Changing a minibinder against enamine/imine deaminase

The target is enamine/imine deaminase: MSKINRHGNNPVLSNAVEYHNFVFLAGVTADDLSQDVVGQTKQILARIDELLEVYGTDKTRLLQAQVWLKDIRDRDALNKEWVSWLPEGGAPVRACVEANMADPRHLVEIMITACR

The starting binder is: GVRLDIGDRYIMTIEPLRNFDDELVLLIHQRKKGDEASKRFTEEDKEELKRIAVEEGRRYARERLGEDEFKVLLKLFHKDPKGAWTPERVEVQ

All structures and effects on binding described here are computed, not measured.

Binder F20 sits in a loop, nestled against target H7, A16, V17, E18, V23 and Y55. How does the F20R variant stack up against the starting design?

Prediction: Far behind it. The variant has no reliable placement on the target. In this design, the aromatic ring probably provides an anchor that a flexible, charged arginine cannot replace.

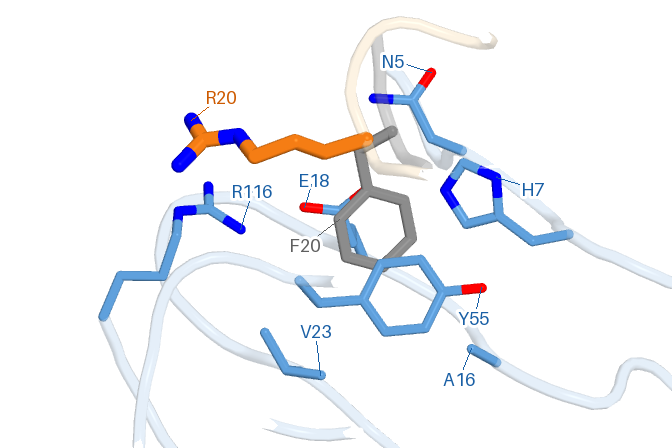
F20R near target H7, E18 and Y55, with the old side chain gray, the new one orange and target residues blue. The close-ups each come from a single predicted structure, whose polar contacts are dashed; only those that persist from model to model count as bonds in the text.

Binder L27 in strand 3 rests on target E50, while K75 in strand 4 grazes target A46 and E50. Does binding rise after L27M and K75N?

Prediction: No, it falls sharply. No convincing complex forms, and this pairing cannot show which change is responsible.

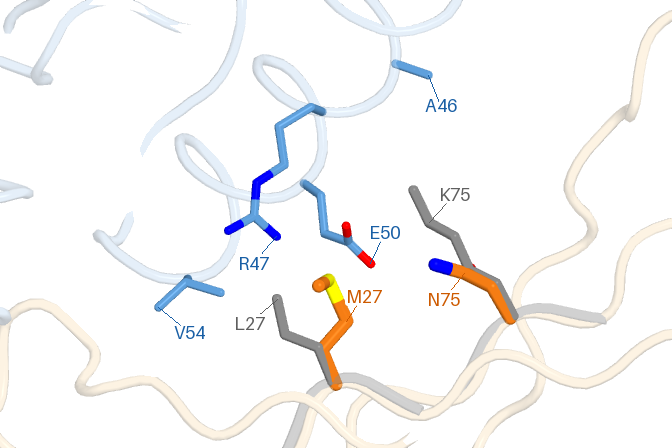
L27M and K75N overlaid on the starting pose, near target A46 and E50.

Binder L17 in strand 2 lies against target V54. Does L17P make the binder hold the target better?

Prediction: No, it binds far worse, with no dependable pose. Proline lacks a backbone NH and fits strands poorly, so it may distort the strand as well as remove a hydrophobic contact.

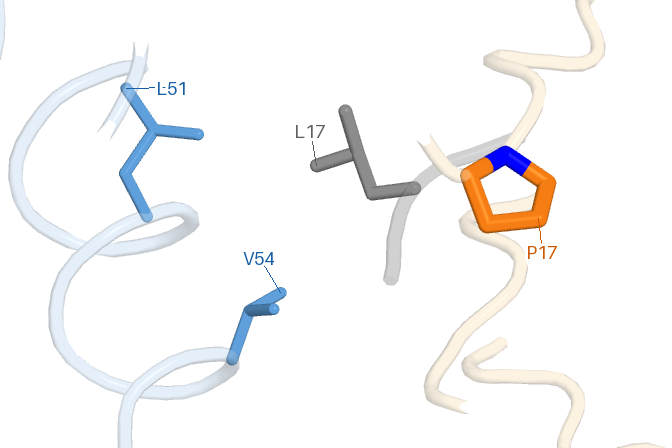
L17P overlaid on the starting pose, near target L51 and V54.

The binder's L17 and L27 touch target V54 and E50, respectively. How does binding shift, if at all, with L17E and L27I?

Prediction: It shifts far downward, leaving the new contacts uncertain. A charge beside hydrophobic target V54 is a plausible cost, though isoleucine's different branching may also matter.

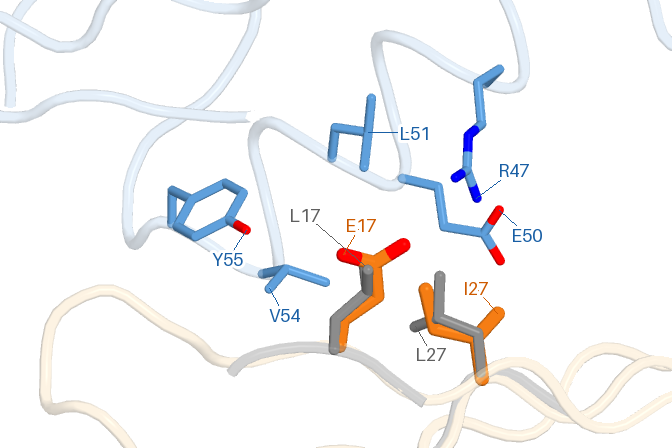
L17E and L27I overlaid on the starting pose, near target E50 and V54.

Binder E15 in strand 2 forms a salt bridge with target R47, and binder K75 brushes target A46 and E50. How does a variant with E15Y and K75M compare with the best design so far?

Prediction: Far behind it, with no settled position on the target. Losing the salt bridge may hurt, but the lysine's charge disappears at the same time.

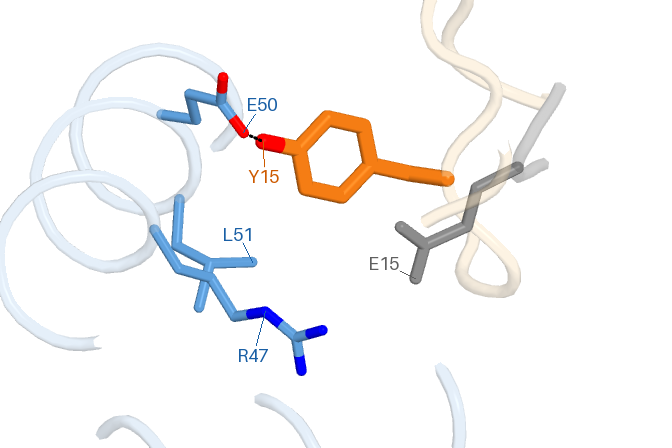
E15Y with target R47, E50 and L51.

Binder L17 meets target V54, binder F20 covers the patch around target Y55, and binder L73 in strand 4 leans on target E53. Does binding rise after L17S, F20I and L73I?

Prediction: No, it falls steeply, and no clear binding mode emerges. Shrinking or reshaping these hydrophobic side chains together probably loosens the packing.

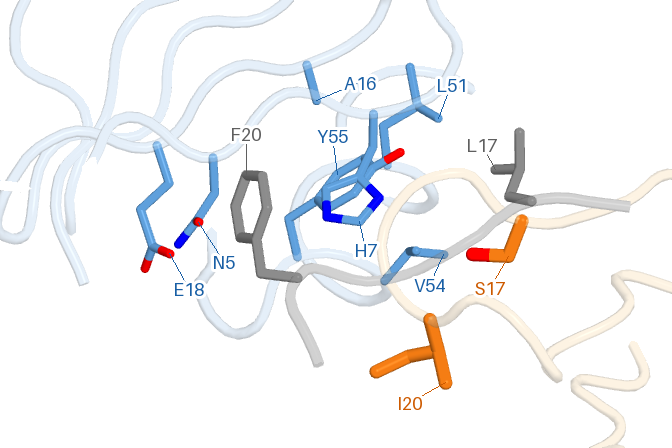
F20I and L17S overlaid on the starting pose, near target H7, V54 and Y55.

Binder K75 makes only glancing contact with target A46 and E50. Does K75N alone improve binding?

Prediction: No, it binds far worse and cannot be placed with confidence. The lysine's light contacts do not explain so large a loss.

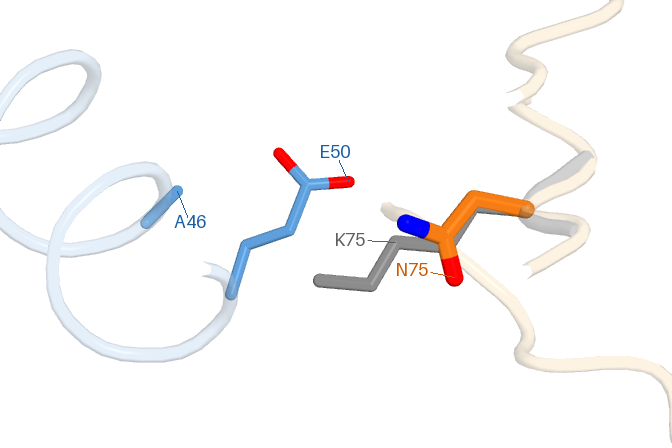
K75N overlaid on the starting pose, near target A46 and E50.

Binder L17 presses against V54 on a target helix. How does binding shift with L17T?

Prediction: It shifts sharply downward, with no trustworthy pose. Threonine suits strands but is shorter and more polar, which suggests that leucine's hydrophobic reach matters here.

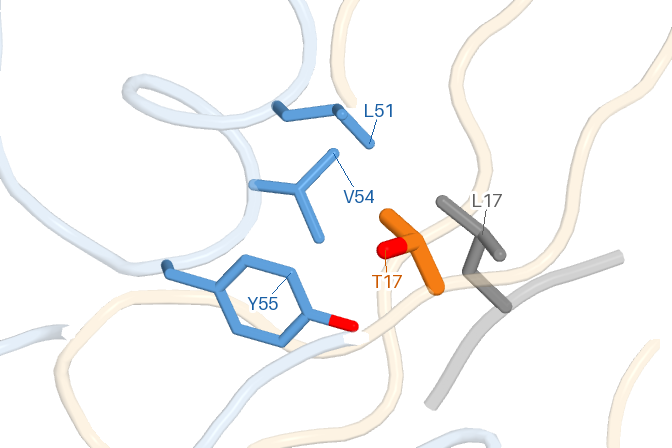
L17T overlaid on the starting pose, near target L51, V54 and Y55.

Binder R89 in strand 5 forms a salt bridge with target E53, while binder L17 and F20 cover target V54 and the Y55 patch. How does a variant with L17K, F20Y and R89K stack up against the best design so far, still the starting one?

Prediction: Far behind it, and its placement is unresolved. Putting a charge at binder position 17 may be costly, but the added hydroxyl and the altered salt bridge partner could contribute.

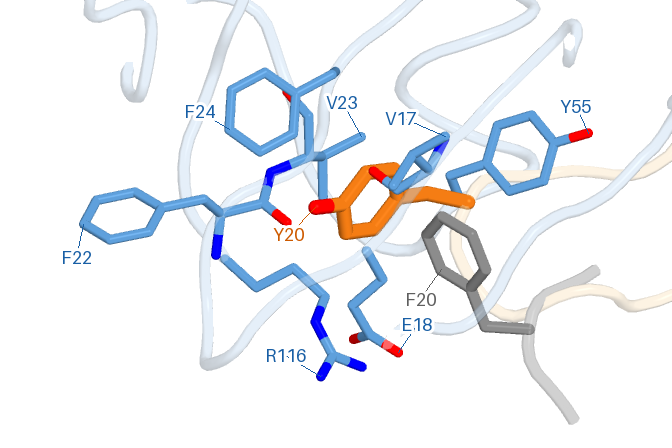
F20Y with target E18, V23, Y55 and R116.

Binder R18 in strand 2 makes a backbone hydrogen bond to target Y55, and binder T86 in strand 5 has no lasting target contact. Does binding rise after R18Y and T86E?

Prediction: Yes, it rises. Binder Y18 only skims target H7 and Y55, but binder E86 forms a salt bridge with target K42, and binder F20 gains contact with target N5. The new charge pair is a likely contributor, although neither change is tested alone. Both are carried forward.

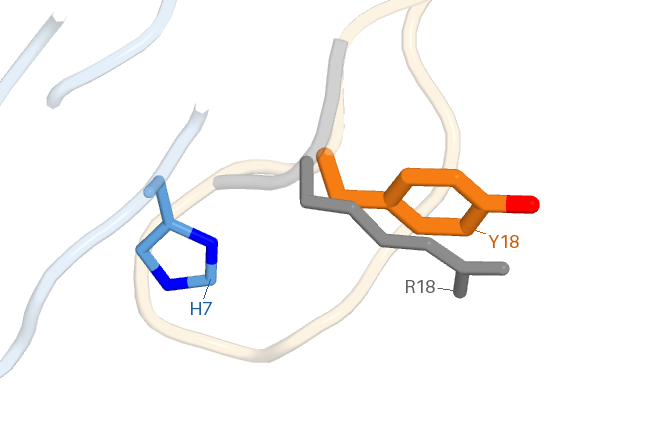
R18Y with target H7.

In this updated design, binder K75 hydrogen-bonds to the backbone of target A46 and lies against target E50. Does K75N make this binder hold the target better?

Prediction: Yes, binding goes up greatly, and the change is kept. Binder N75 hydrogen-bonds to target E50. Elsewhere, binder W85 gains a hydrogen bond to target D32 and packing against target D32 and Q35. The same change does badly in the starting design, so its value depends on R18Y, T86E or both. Perhaps they seat the binder where the shorter side chain can reach its partner.

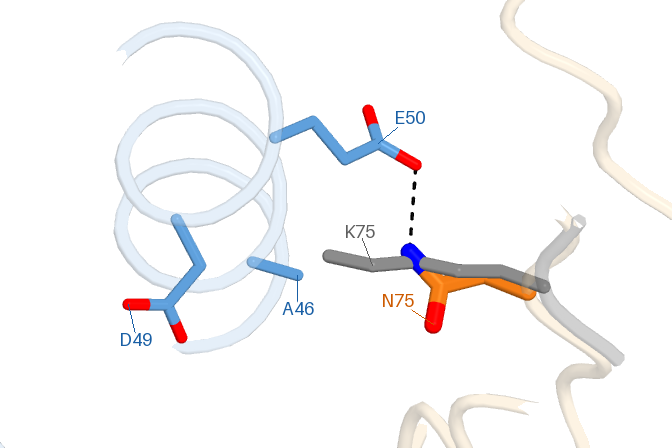
K75N with target A46, D49 and E50.

Binder N19 in strand 2 touches target V54 and makes a backbone hydrogen bond to target H7, while binder L27 rests on target E50. How does binding shift with N19E and L27F?

Prediction: It shifts far downward, with no credible complex. A charge near target V54 could be unfavorable, or the larger ring could crowd the target helix.

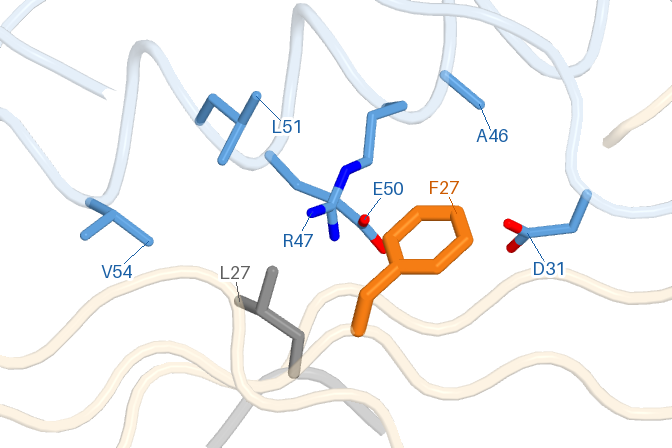
L27F overlaid on the earlier design's pose, near target R47, E50 and V54.

Binder F20 now contacts target N5, H7, A16, V17, E18, V23 and Y55. Binder L49 in helix 1 has no regular target contact, and binder A84 in strand 5 brushes target Q35, G39 and K42. How does a variant with F20R, L49A and A84S compare with the best design so far?

Prediction: Ahead of it, and all three changes are kept. Binder R20 forms a salt bridge with target E18 and lies against target E18, Y55 and R116, despite sharing R116's positive charge. Binder A49 still has no steady contact, and S84 lightly touches target Q35, D36, V38, G39 and K42. Binder R31 gains a hydrogen bond to target Q43 and binder L73 reaches target E50, while binder N19 loses its bond to target H7.

F20R alone does badly in the starting design. The contacts added since then may let the binder trade aromatic packing for a charge pair, though the gain cannot be assigned to any one change.

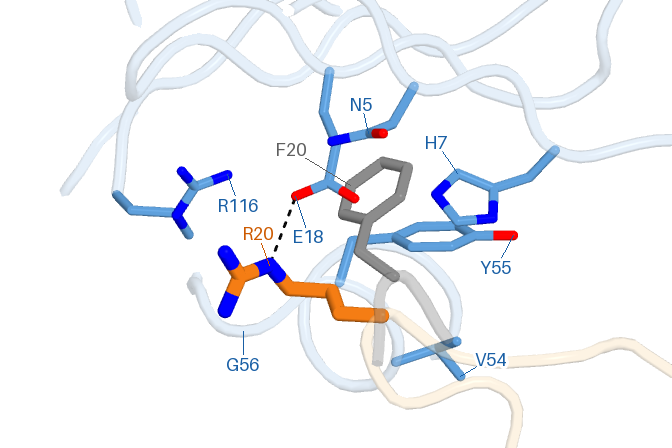
F20R with target E18, Y55 and R116.

Binder R20 pairs with target E18 and touches target Y55 and R116, while binder R31 in strand 3 hydrogen-bonds to target Q43. Does binding rise after R20K and R31L?

Prediction: No, it falls a long way, and the pose becomes uncertain. Lysine keeps the charge but lacks arginine's flat, hydrogen-bonding tip, and leucine's side chain cannot bond to target Q43. Either loss may matter.

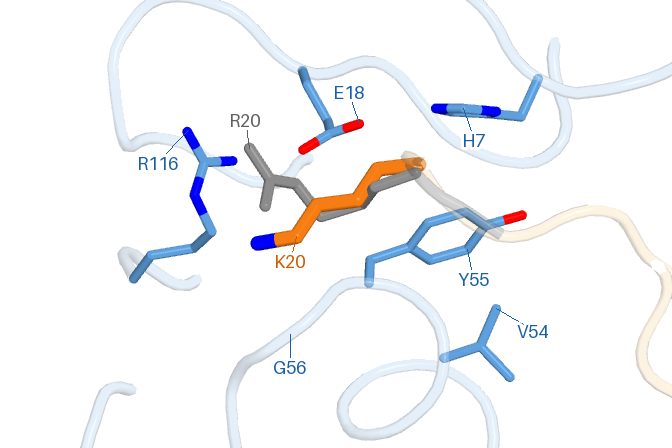
R20K overlaid on the earlier design's pose, near target E18, Y55 and R116.

Binder H29 in strand 3 touches and hydrogen-bonds to target E50, binder R31 bonds to target Q43, and binder L73 lies across target E50 and E53. Do H29R, R31A and L73M improve binding?

Prediction: No, binding stays about the same, and the changes are not kept. Binder R29 forms a salt bridge with target E50 but sits near positively charged target R47. Binder A31 loses contact, while M73 adds target V54 to the leucine's contacts. Gains and losses may cancel, and the bond to target Q43 appears dispensable in this combination.

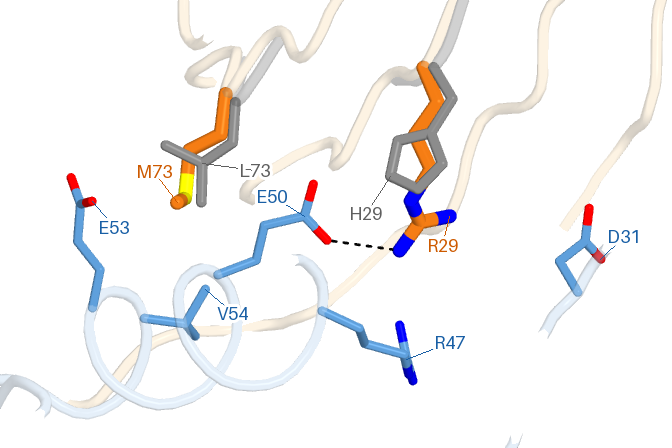
L73M and H29R with target R47, E50, E53 and V54.

Binder R20 sits among target E18, Y55 and R116, and binder G83 in strand 5 makes a backbone hydrogen bond to target Q35. How does binding shift with R20W and G83L?

Prediction: It shifts steeply downward, with no reliable arrangement on the target. Tryptophan removes the salt bridge and may be too bulky, while leucine may not suit the backbone shape or space that glycine allows.

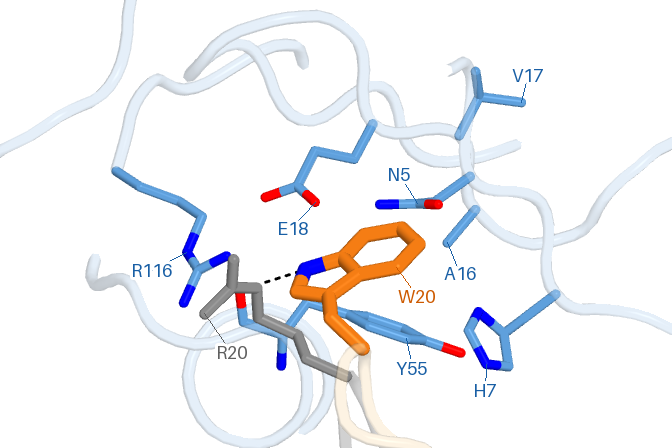
R20W with target H7, E18, Y55 and R116.

The best design overall carries R18Y, F20R, L49A, K75N, A84S and T86E, and is predicted to bind far better than the start, with a confidently modelled interface: GVRLDIGDRYIMTIEPLYNRDDELVLLIHQRKKGDEASKRFTEEDKEEAKRIAVEEGRRYARERLGEDEFKVLLNLFHKDPKGSWEPERVEVQ

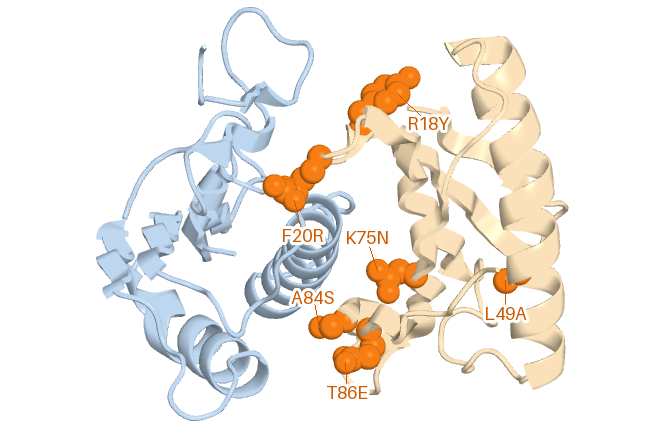
The whole final complex, with the target pale blue, the binder pale orange and side chains that differ from the start as orange spheres.

What does this target want from a binder? The predictions favor hydrophobic side chains along its helix: binder L17 against target V54, L27 and L73 around target E50 and E53, and P87 on target A46. They also favor polar partners, with binder H29 and N75 hydrogen-bonding to target E50, acidic D80 and E86 facing target K42, and R89 facing target E53. Binder W85 and the backbone of G83 engage the target loop around D32 and Q35. At binder position 20, phenylalanine suits the starting design, while arginine paired with target E18 works only alongside other changes.

The predictions argue against proline or polar residues at binder position 17. Replacing binder L27, N19 or G83, or putting isoleucine, tyrosine, lysine or tryptophan at position 20, also looks risky, though that evidence comes only from combined changes. A change that does badly in one design can be worth another try once the rest of the interface has changed.